Design review of a minibinder against a Micromonospora serine/threonine protein kinase

The surface that the binder covers on this Micromonospora serine/threonine protein kinase is a largely hydrophobic patch of helix, strand and loop, with several acidic side chains alongside. The 63-residue binder meets it with its second and third helices and the loop between them. All structures and binding outcomes here are computed predictions, not measurements.

Target sequence: MRELPLDSAFVVFDAQDSGCVSYGVEVSGRRWFVKTATTVRSRRSLLRAARFHAAVRHPAIVRPQYVLDGPTLVYPWHDGSVLNHATVHGSDRSALYRFQQLPLRNVERAIDTILDAHLAVAAAGYVAVDLYDGWFLYDFRARRLRLIDLDEYRPGPFTLDTDRLPGSRRYMAP

Starting binder: MTQEEIEKIGAELVEKLFGNGVVKKQALIIFRAIIKLIDSDYSEDDISKLFNKFVKKYKKLVN

The two are predicted to dock like this:
């Protein structure tokens, strides 16, 4: 695990504003997405992400299979295209455009998946601090949306807001 | 419709339907992200129907 072949990665994502460097690697015929931190701030962000993924589960949320020292988050690699906005560095604008050209039903299903995942987030007592289109991975063959690289969720201060949730009087503090 | 007009419609629906506080802020964050997935060539009626459906679903499960 700690001997990941980062220097032979098939792809490196190092233009991220988060202070993280991410790698696509292959180990024994399996592909992985490996996210590492290069700053104190990004290390805190990855630790927060690891805690989130331990507490929140949904089929559409891609979670790390391993959390290594550093921290280093190791996710299973999933095929697809990220649907991020064209203003992101050199992004594949055609993937978002291609997605937008799908039948309305397909777009609705993908959006429904995003909403269902966030209901699971809310049910676990977490809140989104931010949500970017760069976290939407769409597999055009399988017609499946996945949420990847999630690290902007925090335990809610909803103990302050428990009166607004159904059955929330028994809601545990984060 | 422009992307800005779509965003304004979504924000107005969330504002009207979710009141104040953390629940509204969460809804706005989620809707701001998902409206970027919508084709601006959809009719205003289709966009409104889509938004109403998603607001109803989100409100129902949060409440």
């Amino acid at each position: 695990m700690r001997e990941l072949p980062l220097d032979s990665a098939f792809v490196v994502f190092d233009a991220q504003d988060s202070g993280c460097v991410s790698y696509g690697v292959e180990v024994s015929g399996r592909r992985w997405f490996v996210k590492t931190a290069t700053t104190v701030r990004s290390r805190r962000s990855l630790l927060r992400a690891a805690r989130f993924h331990a507490a929140v589960r949904h089929p559409a949320i891609v979670r790390p299979q391993y959390v290594l020292d550093g921290p280093t988050l190791v996710y299973p690699w999933h095929d697809g295209s990220v649907l991020n906005h064209a203003t992101v560095h050199g992004s594949d604008r055609s993937a978002l455009y291609r997605f937008q050209q799908l039948p309305l039903r397909n777009v609705e299903r993908a959006i429904d998946t995003i909403l269902d995942a966030h209901l699971a987030v809310a049910a676990a007592g977490y809140v989104a601090v931010d949500l970017y289109d760069g976290w939407f991975l769409y597999d055009f063959r399988a017609r499946r949306l996945r949420l990847i690289d999630l690290d902007e969720y925090r335990p809610g201060p909803f103990t302050l807001d428990t009166d607004r949730l159904p059955g929330s009087r028994r809601y545990m503090a984060p | 419709m422009t992307q800005e007009e779509i965003e304004k419609i979504g924000a107005e629906l969330v504002e009207k339907l979710f009141g104040n506080g953390v629940v509204k802020k969460q809804a706005l964050i989620i809707f701001r992200a998902i409206i970027k997935l919508i084709d601006s060539d959809y009719s205003e009626d289709d966009i409104s129907k889509l938004f109403n459906k998603f607001v109803k679903k989100y409100k129902k499960l949060v409440n």

Each mutant is built on the current lead, the best design up to that point. Residues named with numbers up to 63 are the binder's, and those with higher numbers are the target's.

Mutant 1. K57Y replaces a helix 3 lysine that forms salt bridges with target D112 and D116 and rests against L115. The predicted consequence for complex formation is a gain, and the swap is kept. The tyrosine lies across target L115, H118 and L119, while binder K53 picks up the bridge to D112. Covering this mostly nonpolar stretch with a ring seems worth more than the old charge pairs.

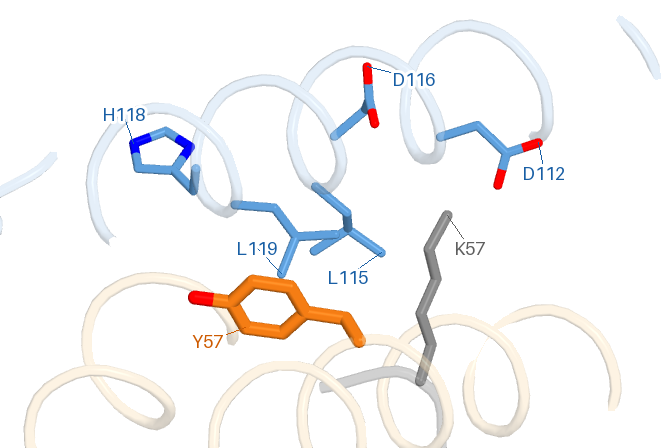
K57Y beside target D112, L115, D116, H118 and L119, with the old side chain gray, the new one orange and target residues blue. Dashes in these pictures mark polar contacts in a single prediction; the discussion ignores those that don't recur across predictions.

Mutant 2. I29E, R32K and Y57K come together. On helix 2, I29 covers target A128 through L131 and R32 has no lasting contact; Y57 covers L115, H118 and L119. This binder is predicted to stick less well than the current lead. It shifts, E29 only grazes L131, and K57 pairs with D116. Losing two nonpolar contact areas is the likely cost, though the swaps cannot be separated.

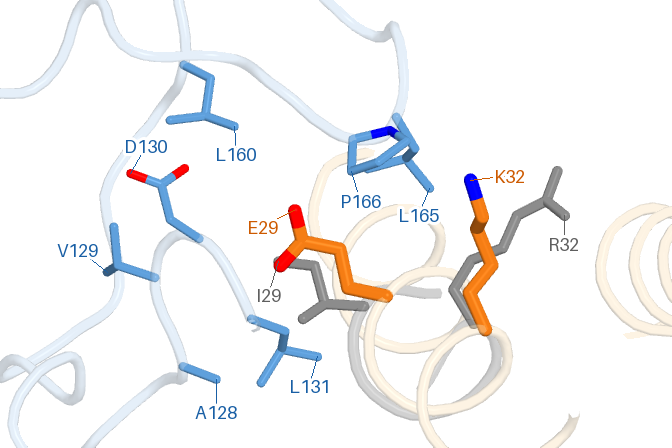
I29E and R32K near target A128, V129, D130 and L131.

Mutant 3. R32L alone changes the helix 2 arginine that lacks a stable partner. The swap is modelled as affinity-neutral and is not kept. The leucine merely brushes target L131, so this position probably lies too far out to matter much.

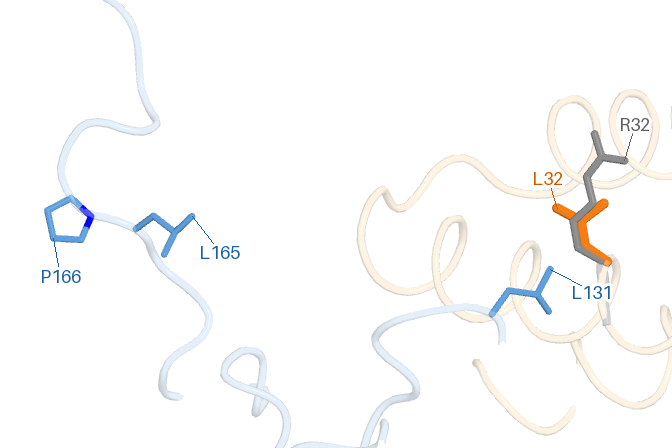
R32L near target L131, L165 and P166.

Mutant 4. Y57M puts a flexible nonpolar chain in place of the ring on target L115, H118 and L119. Predicted engagement with the target fades. Methionine holds L115 and L119 but not H118, and the binder moves. Hydrophobicity alone appears insufficient here; the broad, rigid ring may fit better.

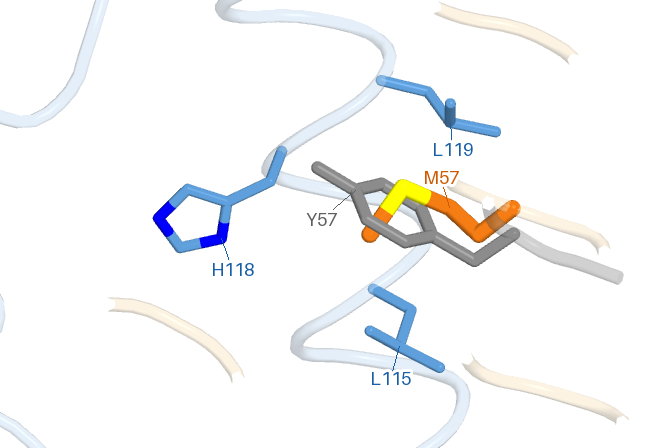
Y57M beside target L115, H118 and L119.

Mutant 5. I29E, D46K and Y57K alter the isoleucine on target A128 through L131, a helix 3 aspartate against L104, and the tyrosine on L115, H118 and L119. Carrying all three, the design is expected to bind far more weakly than the current lead. K46 still meets L104 and K57 bridges to D112 and D116, but E29 makes little contact, and in the shifted complex binder Q26 loses its hydrogen bond to the A128 backbone. A charge at 29 plausibly unsettles this region, although no swap is isolated.

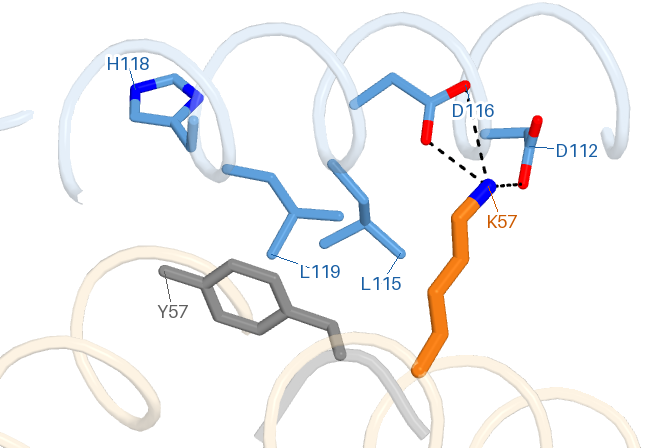
Y57K beside target D112, L115, D116, H118 and L119.

Mutant 6. K53R changes a helix 3 lysine that bridges to target E108 and D112. In terms of predicted binding, the mutant is superior to the current lead and replaces it. Arginine keeps both partners, while the binder resettles with Y42 against target Q100 and L50 against V107. That added packing may help, since the contacts at 53 itself do not explain the gain.

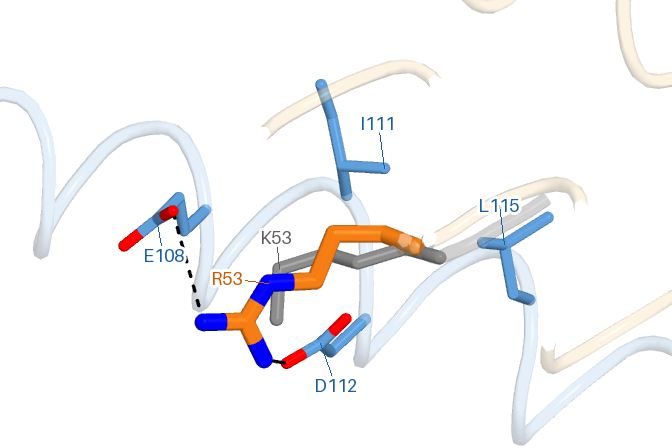
K53R beside target E108, I111, D112 and L115.

Mutant 7. K60I replaces a lysine late in helix 3 that leans on target L119. The swap makes no appreciable difference to computed complex formation, and the lead stands. Isoleucine touches the same leucine, suggesting that the lysine's carbon chain already does the job.

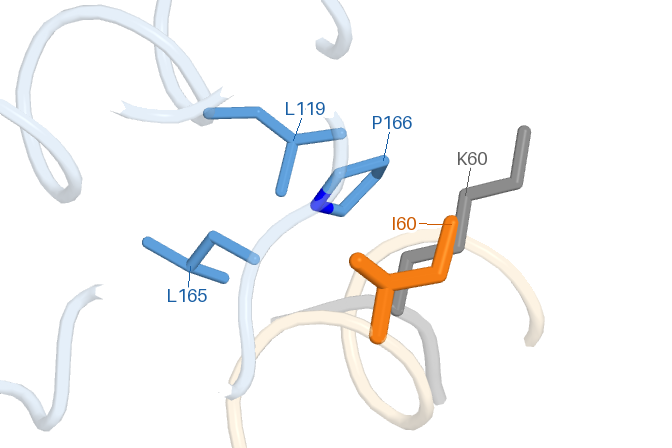
K60I near target L119, L165 and P166.

Mutant 8. V22D, R53K and L61I change a helix 2 valine against target R164, the arginine paired with E108 and D112, and a helix 3 leucine just reaching L119 and A122. In the prediction, this binder sticks worse than the current lead. D22 skims P157, K53 keeps both bridges, and I61 contacts L119, A122 and F158. The binder shifts and loses the Y42 and L50 packing that arrived with arginine, which hints at the reversal at 53 without proving it responsible.

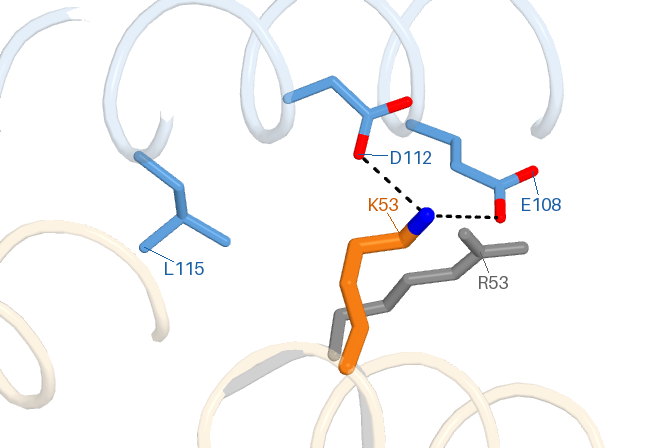
R53K beside target E108, D112 and L115, with the old binder laid onto the new pose.

Mutant 9. R53N replaces that same arginine, bridged to target E108 and D112, with a short neutral amide. The prediction is affinity-neutral, and arginine stays. Asparagine hardly reaches either acid, and some Y42 and L50 packing disappears too. The contacts do not explain this tolerance, which argues against treating either the bridges or that packing as essential.

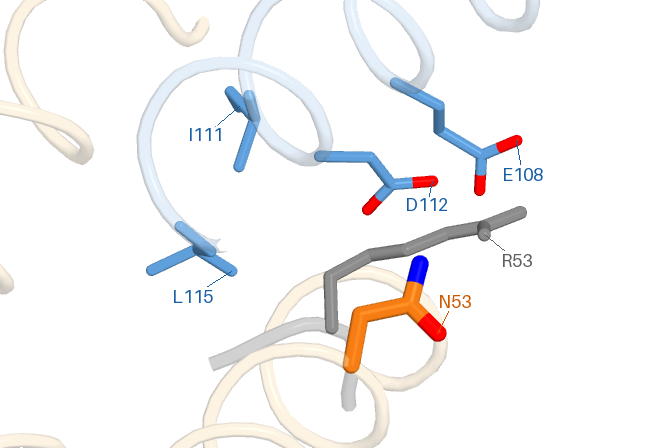
R53N beside target E108, I111, D112 and L115.

Mutant 10. Q26E, I29K and Y57K put charges where helix 2 meets target V127 and A128 through L131, and where helix 3 meets L115, H118 and L119. Modelled engagement falls sharply. The binder shifts, E26 and K29 form hydrogen bonds to the target backbone, and K57 bridges to D112 and D116. These polar links apparently cannot repay the nonpolar packing lost, though the blame cannot be divided.

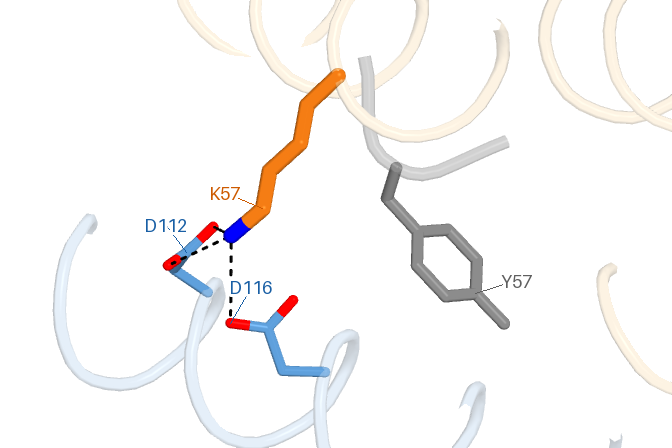
Y57K beside target D112 and D116, with the old binder laid onto the new pose.

Mutant 11. L61W enlarges the leucine near the binder's C-terminus that lightly touches target L119 and A122. Carrying it, the design is predicted to be a weaker binder than the current lead. Tryptophan sits more fully against both residues, so the contacts do not explain the loss; its bulk may be awkward to accommodate.

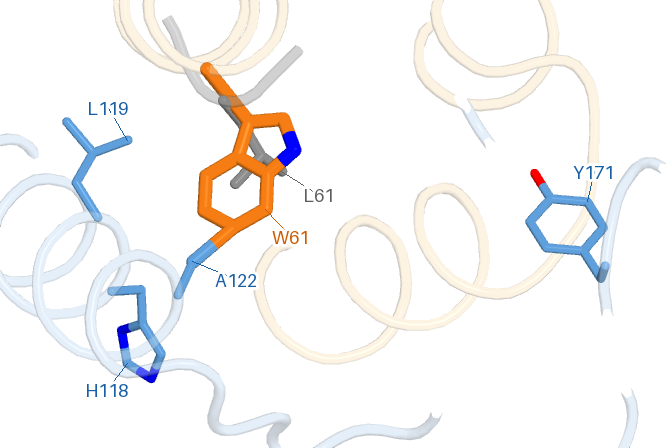
L61W near target H118, L119, A122 and Y171.

Mutant 12. L37F changes the leucine at the end of helix 2 that nestles among target L83, F99 and F136. For predicted binding, the mutant is on par with the current lead, which stands. Phenylalanine keeps those partners and adds I111, I114 and L145. This hydrophobic pocket seems to have room for a ring while being adequately served by leucine.

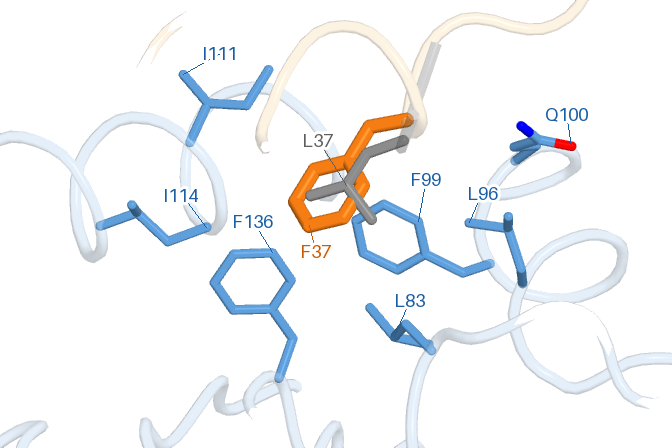
L37F among target L83, F99, I111, I114 and F136.

Mutant 13. A33K lengthens a small helix 2 residue facing target L131 and F136. Computed complex formation is essentially unchanged, and the swap is not kept. Lysine retains both contacts and hydrogen-bonds to the backbone of D130, L131 and D133. Those bonds may just offset the cost of drawing a charge out of water.

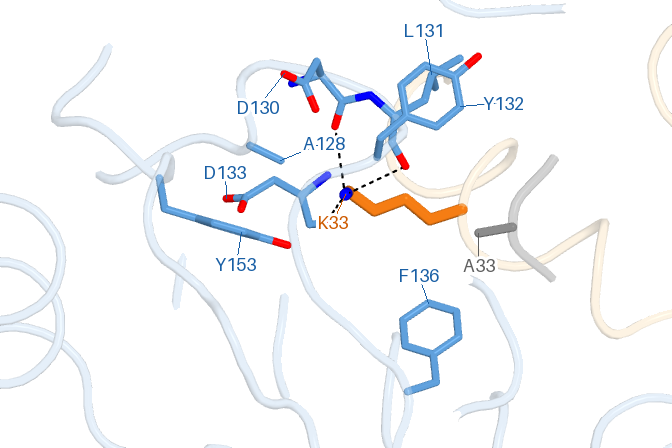
A33K beside target D130, L131, D133 and F136.

Mutant 14. G21P and V22D lie early in helix 2, and Y58Q in helix 3. Of the old residues, only V22 has a regular partner, target R164. The binder bearing these swaps is predicted to stick better than the current lead, and all three are carried forward. D22 now rests on target F158, while P21 and Q58 make no lasting contact; binder Y57 lets go of H118. Proline and aspartate both suit the start of a helix, so the benefit may lie in the binder's own shape, but no single swap can be credited.

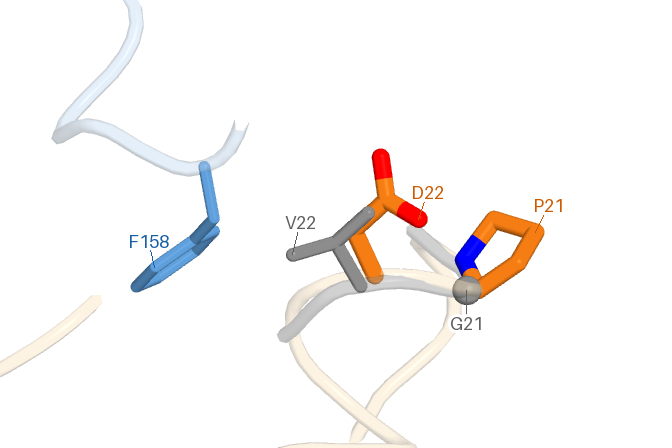
V22D and G21P near target F158, with the old binder laid onto the new pose.

Mutant 15. S43D, R53K and Y57K change a loop serine with no regular partner, the arginine on target E108, I111 and D112, and the tyrosine on L115 and L119. The set is modelled as affinity-reducing. D43 stays unengaged, K53 bridges to D112, and K57 bridges to D116 but leaves L119. Undoing two swaps that each helped alone is the likeliest cause.

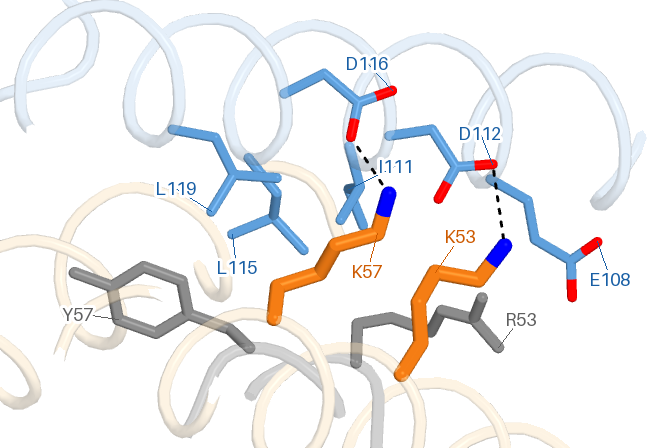
R53K and Y57K beside target E108, I111, D112, L115, D116 and L119.

Mutant 16. F54V shrinks a helix 3 phenylalanine lying against target L115. Predicted engagement drops steeply. Valine scarcely reaches L115, and across on helix 2, binder I30 loses target L131 and L37 loses its backbone hydrogen bond to Q100. The ring probably both fills space at the interface and supports the arrangement of the two helices.

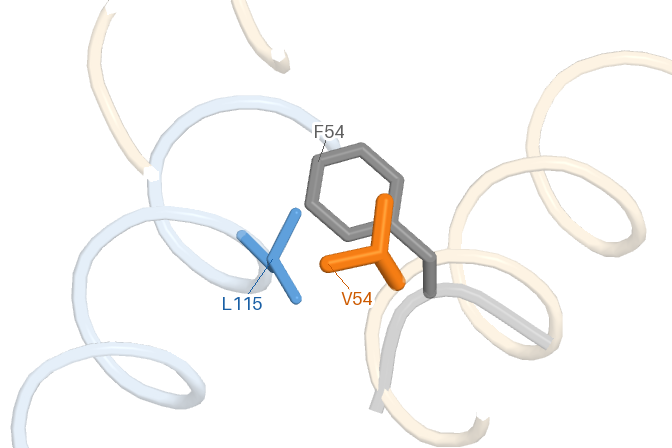
F54V beside target L115.

Mutant 17. K36Y, R53E and F54Q alter a helix 2 lysine that touches target D133 and bonds through its backbone to Q100, the arginine bridged to D112, and the ring on L115. With these swaps, the design is expected to be a far weaker binder than the current lead. In the shifted complex, Y36 keeps the backbone bond, E53 sits near the like-charged D112, and Q54 makes only glancing contact with L115. Given mutant 16, losing the ring could suffice, and charge repulsion may add to it.

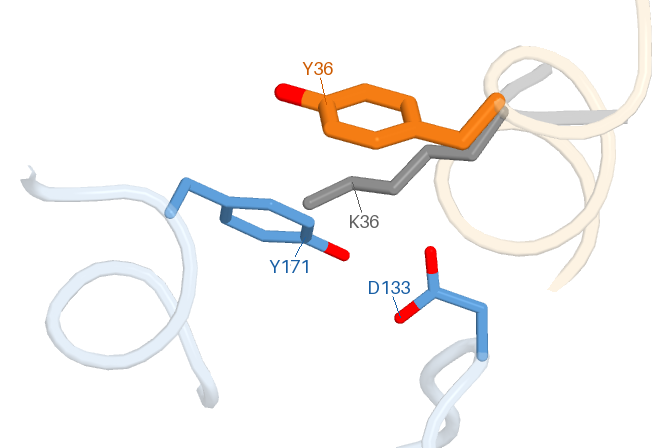
K36Y near target D133 and Y171, with the old binder laid onto the new pose.

The best design overall is mutant 14, which carries G21P, V22D, K53R, K57Y and Y58Q. It is predicted to bind far better than the starting binder, and its interface is modelled with confidence.

Final binder: MTQEEIEKIGAELVEKLFGNPDVKKQALIIFRAIIKLIDSDYSEDDISKLFNRFVKYQKKLVN

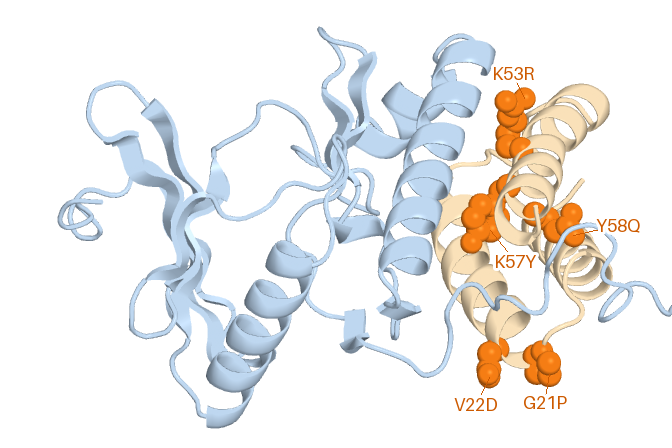
The whole final complex, with the target pale blue, the binder pale orange and the side chains that differ from the start as orange spheres.

The predictions favor a binder that covers this target's hydrophobic surface with both helices. On helix 3, the clearest preferences are phenylalanine at 54, against target L115, and tyrosine at 57, across L115 and L119. Position 53, facing acidic E108 and D112, does better with arginine than lysine, although neutral asparagine serves about as well as arginine. On helix 2, Q26 bonds to the target A128 backbone, while nonpolar I29, I30, A33, I34 and L37 cover the surface around L131, F136 and I114; I30 and I34 are untested. P21, D22 and Q58 are favored as a set.

The predictions disfavor a small residue at 54, lysine or methionine at 57, and tryptophan at 61. Charges at 29, glutamate at 53 and glutamine at 54 appear only in losing combinations, so they warrant caution. Swaps at 32, 33, 37 and 60 are tolerated without benefit: extra contacts alone do not improve predicted binding, and salt bridges are a poor trade for aromatic packing along the target helix.